The target is a DUF3408 domain-containing protein from Bacteroidales, and the binder is a nanobody.

Target sequence: MNKKVNADDVTAYCDAFLAPCRIPGGGRQVRISDKTARQISLIIHLSGVETATIGGFVENVISRHLSTHEDVVKAMLTNPPVLKIPKQ

Starting nanobody: QVQLVESGGGLVQAGDSLRLACAASGITFSSYTMGWFRQAPGKEREYIARINSDGSKAYYADSVKGRYTISRDNAKNTAYLQMNSLKPEDTANYYCAALDAERVSSDESSWDYWGQGTQVTVSS

The predicted pose of the binder on its target:
Amino acid sequence: MNKKVNADDVTAYCDAFLAPCRIPGGGRQVRISDKTARQISLIIHLSGVETATIGGFVENVISRHLSTHEDVVKAMLTNPPVLKIPKQ
Amino acid sequence: QVQLVESGGGLVQAGDSLRLACAASGITFSSYTMGWFRQAPGKEREYIARINSDGSKAYYADSVKGRYTISRDNAKNTAYLQMNSLKPEDTANYYCAALDAERVSSDESSWDYWGQGTQVTVSS
């Protein structure tokens, strides 16, 4: 089954992931694979968004993931699997 | 259990306006992109519009741009579609749908939850 891609899908993608992203002081460095970094660089190049960076893309993706799954994270705070506390 | 329930459809004349509503339950509404699709008899379901999870950005298919406005009220767990300047070719079942805000797609097979649809009929 071929998935449809509308013109506004590209716009929405760029709005979400290539938006300017300011990383506050004290940020941490993490490694991603060279292959992944090259894929991000290609997306930035094709988009024409000159202010986009690999770090900004990664921050936008991860922060969105965390925000979108906030309810699951809240559930972990209430009943943390790592503690394995019996309910009685 | 997730439910999306559309309302506001009906029979109108060309040039009229209608406002559709989609009431959501069983999801964290603010974690979802909300969208509208439509399906005319004998045709494939067509993407119309979507609005991101905080309501700050809306996107439209070319077929409805300028005539339709999507909005949402996260306090009421409801999305809306304002349809103006209706034409007979807008006659269709209109479906509300929800997509995880982490994703971007206009392809119907990618959307997580669907309403049952509400019929809009525009007579000439």

Everything below, structures and outcomes alike, comes from a structure prediction model, and nothing has been tested in the lab. Residues are numbered sequentially along each chain as shown, not by an antibody numbering scheme.

## Trial 1: S105G

S105 sits in CDR3, the nanobody's third binding loop, where it made only slight contact with target D9. The change to glycine removed its side chain.

It was predicted to strongly destabilize the complex, so the working design kept S105. The model gave no reliable placement for G105, leaving no new contacts to read. So slight a contact doesn't explain so large an effect; glycine's extra flexibility may have disturbed the loop.

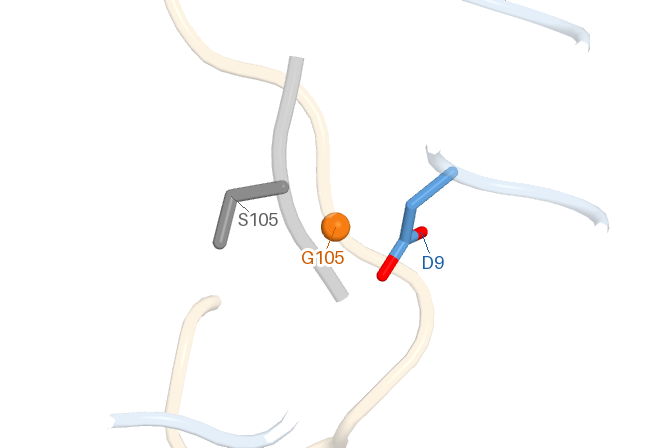
Close-up of S105G near target D9, with the old side chain in gray, the new one in orange and the target's residue in blue. Here and below, any dashes link polar atoms that lie close in one sampled model; the text counts only contacts that most of the models share.

## Trial 2: A101Q/S109L

Both changes were in CDR3. A101 used its backbone to hydrogen-bond target R64, while S109 lay at the edge of contact with target K3. The pair brought in a longer polar side chain and a greasy one.

The predicted effect was strongly negative, and neither change was kept. Neither new residue was placed with confidence. Leucine offers nothing polar to a lysine, which may have hurt, but the two changes can't be separated.

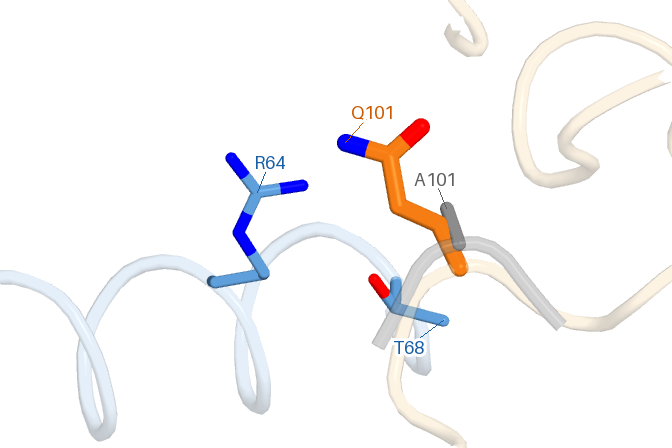
Close-up of A101Q near target R64 and T68, with the variant laid onto the earlier design's pose.

## Trial 3: S110T

S110, late in CDR3, hydrogen-bonded target K3. Threonine keeps the hydroxyl and adds a methyl group.

The change was computed to be neutral, or close to it, and the working design stayed as it was. T110 rested against K3 instead of hydrogen-bonding it, and S31 in CDR1 lost its hydrogen bond to the backbone of target T68. The added packing may have roughly offset the lost polar contacts.

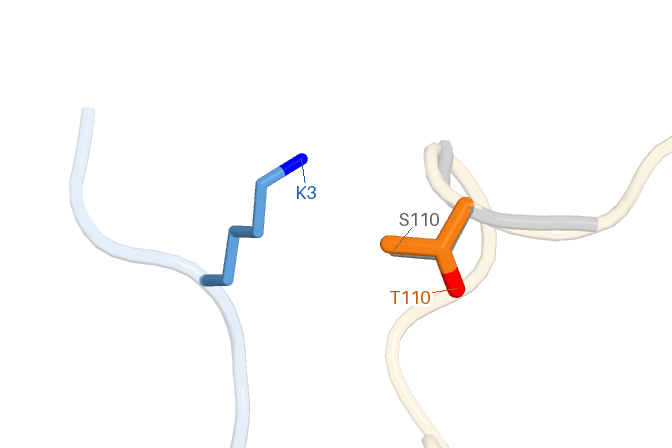
Close-up of S110T beside target K3.

## Trial 4: R50N/Y59L

These two CDR2 residues both faced the target's acidic stretch. R50 formed salt bridges with target D8 and D9, packed against D9, and hydrogen-bonded the backbone of D8. Y59 packed on target D8, T11 and A12 and hydrogen-bonded D15.

Together the changes were predicted to destabilize the complex by a wide margin, and they were dropped. No trustworthy pose came back. Asparagine has no charge to offer the aspartates and leucine can't hydrogen-bond D15, so either loss could plausibly contribute.

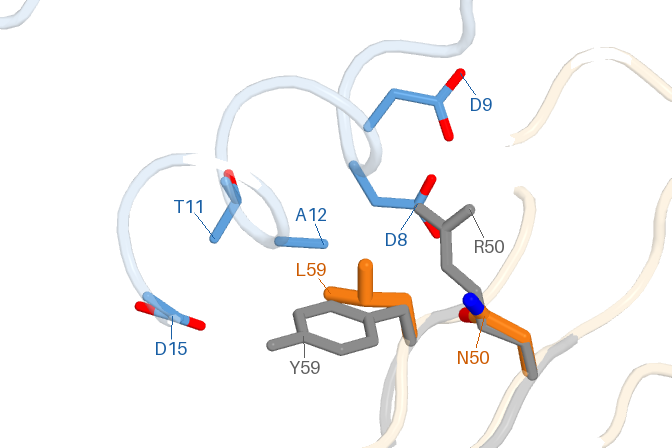
Close-up of R50N and Y59L near target D8, D9, T11, A12 and D15, with the variant laid onto the earlier design's pose.

## Trial 5: K57R/S110A

K57, in CDR2, formed a salt bridge with target D15. S110, in CDR3, hydrogen-bonded target K3. The first change kept the positive charge; the second removed a hydroxyl.

This pair was computed to be unfavorable, and the working design kept K57 and S110. The new contacts couldn't be read with confidence. Alanine can't replace the hydrogen bond to K3, which may be part of the reason, but arginine's share is unknown.

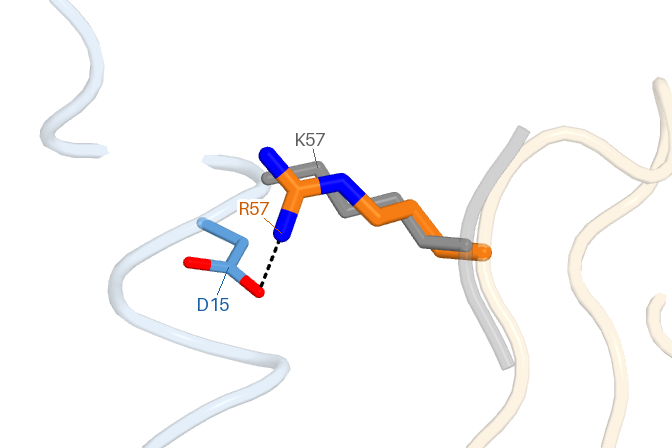
Close-up of K57R near target D15.

## Trial 6: R50E/E102G

R50 was again the CDR2 partner of target D8 and D9. E102, in CDR3, hydrogen-bonded target H65 and packed against H65, T68 and H69. One change reversed a charge, and the other erased a side chain.

The predicted effect was strongly negative, so both original residues stayed. The model did not settle on a dependable pose. A glutamate facing two aspartates should be repelled, a likely contributor, though the loss of E102 may also have mattered.

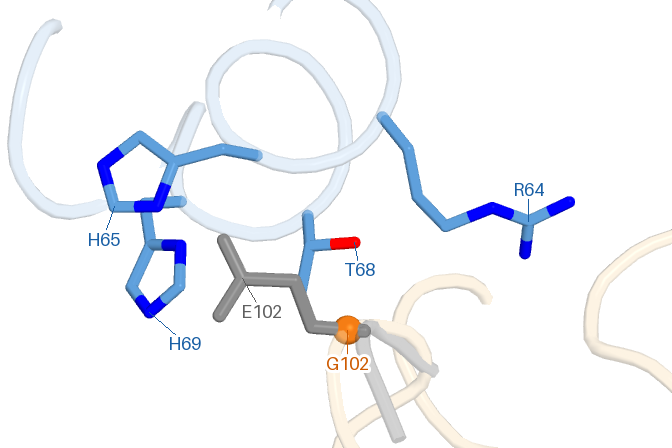
Close-up of E102G near target R64, H65, T68 and H69, with the variant laid onto the earlier design's pose.

## Trial 7: S105H

Here S105, with its slight contact to target D9, became histidine, a much larger side chain that can carry a positive charge.

The model predicted a large destabilization, and S105 was retained. H105 had no reliable placement. Histidine might have been expected to suit an aspartate, so its bulk may have been the problem, but the contacts don't settle it.

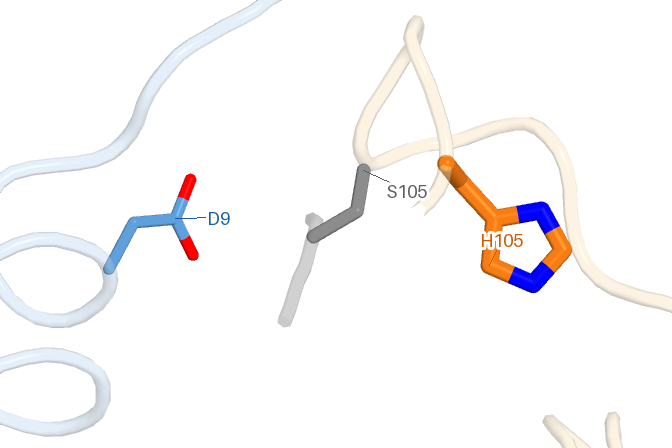
Close-up of S105H near target D9, with the variant laid onto the earlier design's pose.

## Trial 8: V104W

V104, in the middle of CDR3, packed against target D9. Tryptophan is also hydrophobic, but far bigger.

Computed to be highly unfavorable, the change was not carried forward. With no confident placement for W104, its contacts can't be described. The likeliest reason is size: the space that holds a valine may not admit a tryptophan.

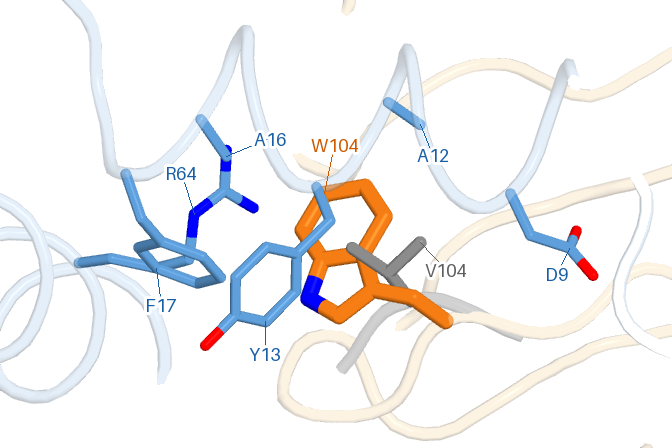
Close-up of V104W near target D9, A12, Y13, A16, F17 and R64.

## Trial 9: S31Y/S110W

S31, in CDR1, used its side chain to hydrogen-bond the backbone of target T68. S110 hydrogen-bonded target K3. Both small polar residues became large aromatic ones.

The predicted effect was negligible, and the working design was unchanged. Y31 packed on target T68 and D71 and hydrogen-bonded the backbone of D71, while W110 packed on K3. Elsewhere, Y47 lost its packing on target N6, and S106 hydrogen-bonded the side chain of N6 rather than its backbone. New aromatic packing may have been balanced by the lost contacts.

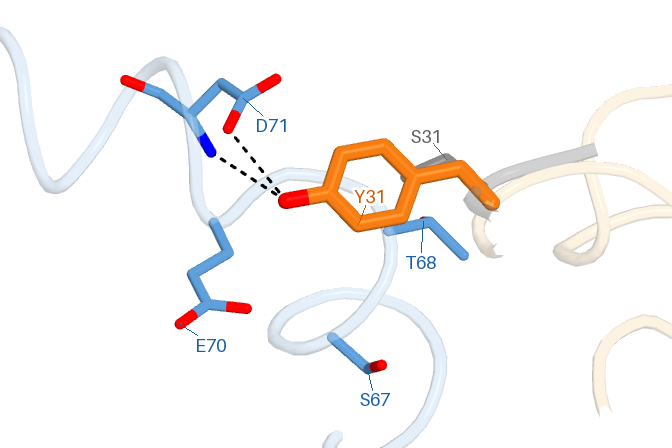
Close-up of S31Y near target S67, T68, E70 and D71.

## Trial 10: D100L/D107Y

D100, early in CDR3, only brushed target T68 and H69. D107, further along, packed on target K3 and K4 and hydrogen-bonded the backbone of K4. Both changes removed a negative charge.

Together they were predicted to destabilize the complex, and neither was kept. No new contacts could be read reliably. Losing an acid beside two lysines is a plausible cause, but the pair doesn't show which change mattered.

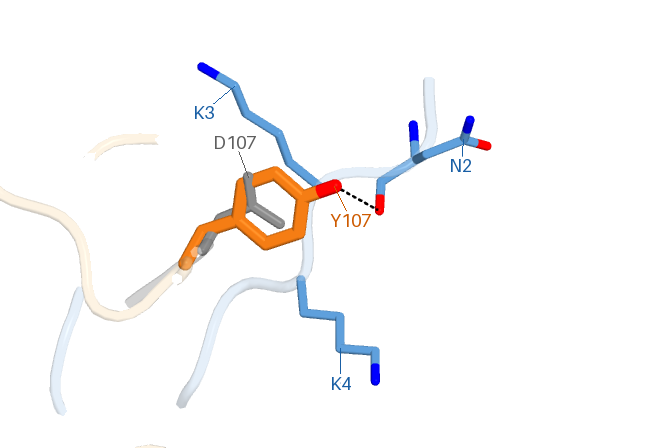
Close-up of D107Y near target N2, K3 and K4.

## Trial 11: S106W/S109H

S106, in CDR3, hydrogen-bonded the backbone of target N6 through its side chain and bonded D9 as well, partly through its own backbone. S109 lay at the edge of contact with target K3.

The pair was computed to be strongly unfavorable, and the working design kept both serines. Neither replacement was confidently placed. Tryptophan is bulky and can't reproduce serine's hydroxyl, which probably hurt; the effect of H109 can't be isolated.

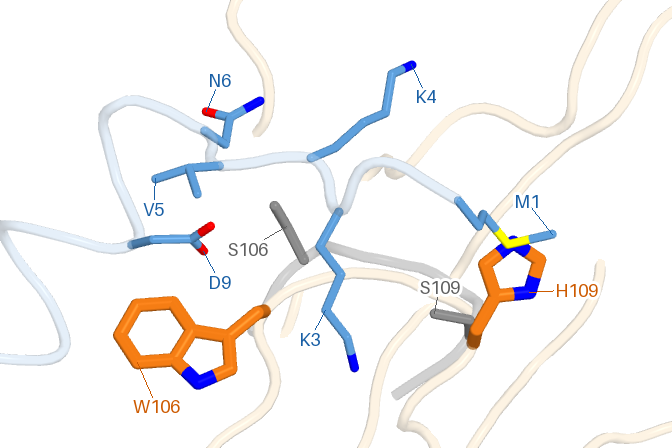
Close-up of S106W and S109H near target M1, K3, K4, V5, N6 and D9, with the variant laid onto the earlier design's pose.

## Trial 12: S31R/S105A

S31 hydrogen-bonded the backbone of target T68, and S105 made its slight contact with target D9. The changes put a long, positive side chain in CDR1 and took a hydroxyl from CDR3.

A large destabilization was predicted, and both changes were dropped. The pose was not dependable. Other changes at S105 had also scored poorly, so S105A may account for much of this, and R31 can't be judged from it.

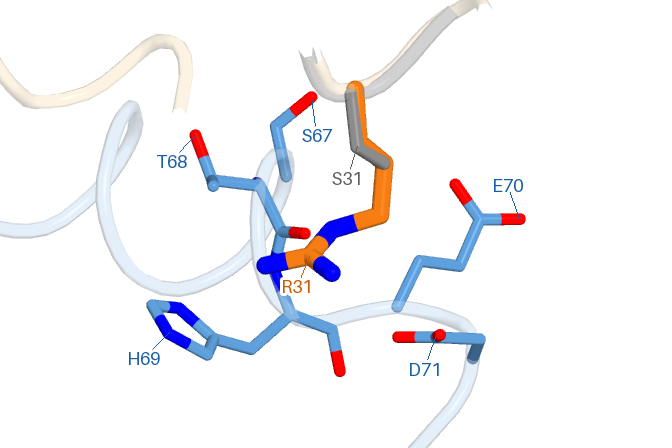
Close-up of S31R near target S67, T68, H69, E70 and D71, with the variant laid onto the earlier design's pose.

## Trial 13: D100G

This time D100, which only brushed target T68 and H69, became glycine on its own.

The change was predicted to stabilize the complex, and D100G became part of the working design. G100 still made slight contact with T68. Around it, the backbone of A101 gained a hydrogen bond to T68, and S31 switched from the backbone of T68 to both the backbone and side chain of S67. E102 lost its hydrogen bond to H65. Glycine's small size and flexibility may have let the loop settle more favorably.

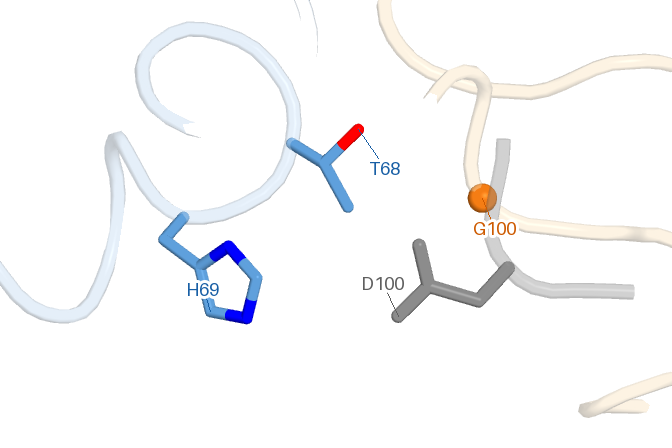
Close-up of D100G near target T68 and H69.

## Trial 14: Y59T

In the updated working design, Y59 packed on target D8, T11, A12 and D15 and hydrogen-bonded D15. Threonine keeps a hydroxyl but loses the aromatic ring.

The predicted effect was strongly negative, so Y59 stayed. T59 was not placed with confidence. Because a hydroxyl remained, the loss of the broad ring and its packing is the likelier reason.

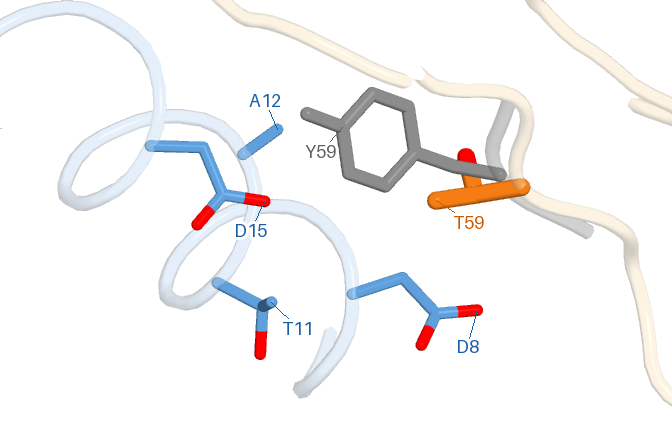
Close-up of Y59T near target D8, T11, A12 and D15.

## Trial 15: E102R

E102 now packed on target R64 and T68. Arginine reversed its charge.

This was computed to be highly unfavorable, and the working design kept E102. The model offered no reliable pose for R102. Placing a positive side chain near R64 probably introduced repulsion where there had been attraction.

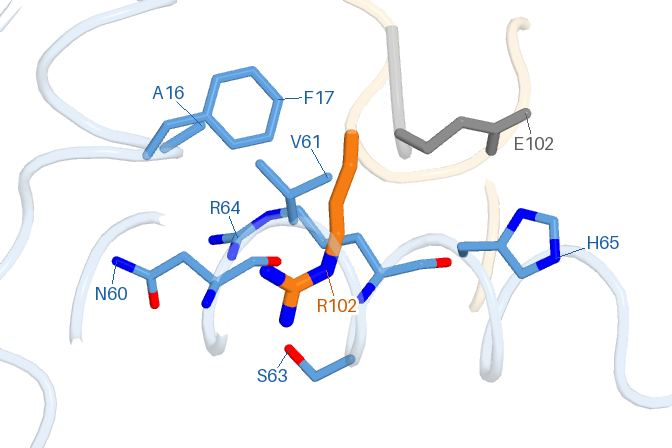
Close-up of E102R near target A16, F17, N60, V61, S63, R64 and H65, with the variant laid onto the earlier design's pose.

## Trial 16: E102D/S110D

E102 packed on target R64 and T68, and S110 hydrogen-bonded target K3. One change shortened an acid; the other introduced one.

The pair was predicted to stabilize the complex, and both changes joined D100G in the working design. D102 packed on R64, H65 and T68, hydrogen-bonded H69, and bonded T68 through its backbone. D110 packed on K3 and formed a salt bridge with it. V104 lost packing on F17, and S106 lost its backbone bond to D9. Acids facing basic residues plausibly helped, but the credit can't be divided.

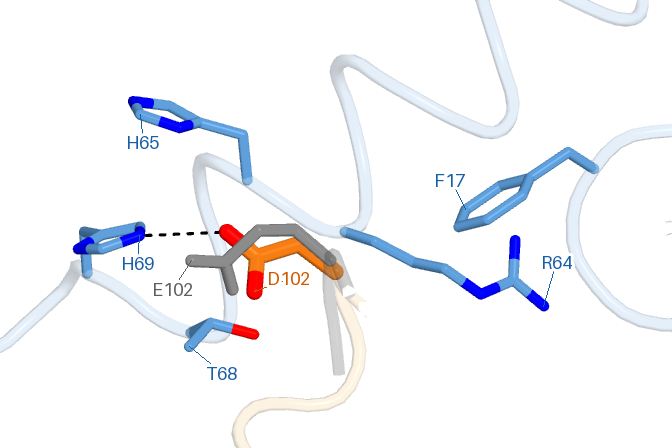
Close-up of E102D near target F17, R64, H65, T68 and H69.

## Trial 17: S105E

S105 still made only slight contact with target D9. Glutamate brought length and a negative charge.

The model predicted strong destabilization, and S105 remained. E105 had no confident placement. Repulsion from D9 may have contributed, but uncharged glycine also did badly here, so charge can't be the whole explanation.

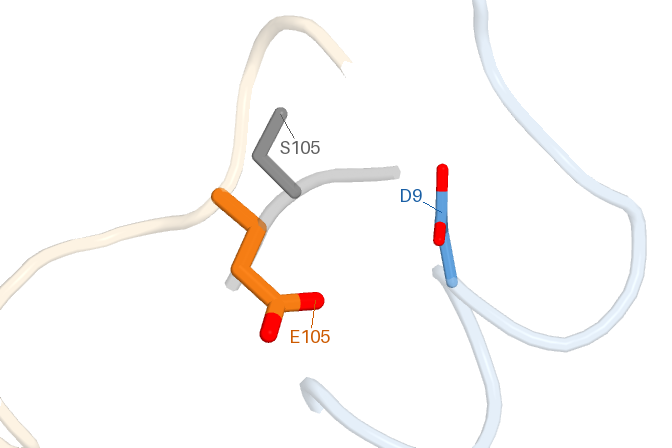
Close-up of S105E near target D9, with the variant laid onto the earlier design's pose.

## Trial 18: S106G

S106 hydrogen-bonded the backbone of target N6 through its side chain, and also bonded D9. Glycine removed that side chain.

The change was computed to be strongly unfavorable and was not adopted. No dependable contacts emerged for G106. The lost hydroxyl, and with it the bond to N6, is the simplest explanation.

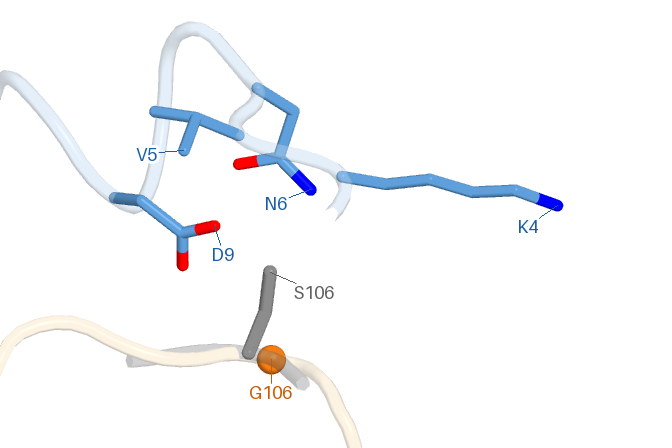
Close-up of S106G near target K4, V5, N6 and D9.

The best design overall was therefore the one from trial 16, carrying D100G/E102D/S110D. It was predicted to be far better than the start, with moderate confidence in its interface.

Final nanobody: QVQLVESGGGLVQAGDSLRLACAASGITFSSYTMGWFRQAPGKEREYIARINSDGSKAYYADSVKGRYTISRDNAKNTAYLQMNSLKPEDTANYYCAALGADRVSSDESDWDYWGQGTQVTVSS

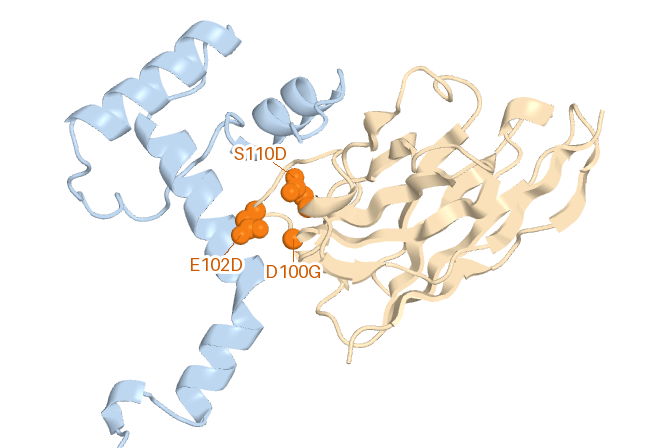
The whole final complex, with the target in pale blue, the binder in pale orange and the side chains that differ from the start as orange spheres.

## What this target wants from a binder

The predictions favor matching charge to each part of the surface. Toward target D8, D9 and D15, they favor keeping R50 and K57 positive and Y59 aromatic. The evidence is clearest for Y59, where threonine alone did badly; R50 and K57 were only changed alongside other residues.

Toward target R64, H65 and H69, position 102 appears to want an acid: arginine fared badly, and aspartate appeared in the best design. Near K3 and K4, D107 and D110 look suitable, though neither was tested alone. Position 110 also tolerated threonine.

The middle of CDR3 seems to need small, specific residues. Every change at S105 came with a large predicted loss, for reasons the contacts don't reveal. S106 seems to need its hydroxyl, and V104 should not become tryptophan. Glycine suited position 100. A101 and S109 are best left alone, since their changes failed only in pairs and remain unresolved.

What to avoid is a positive charge near R64, an acid facing D8 and D9, or bulk in the middle of CDR3.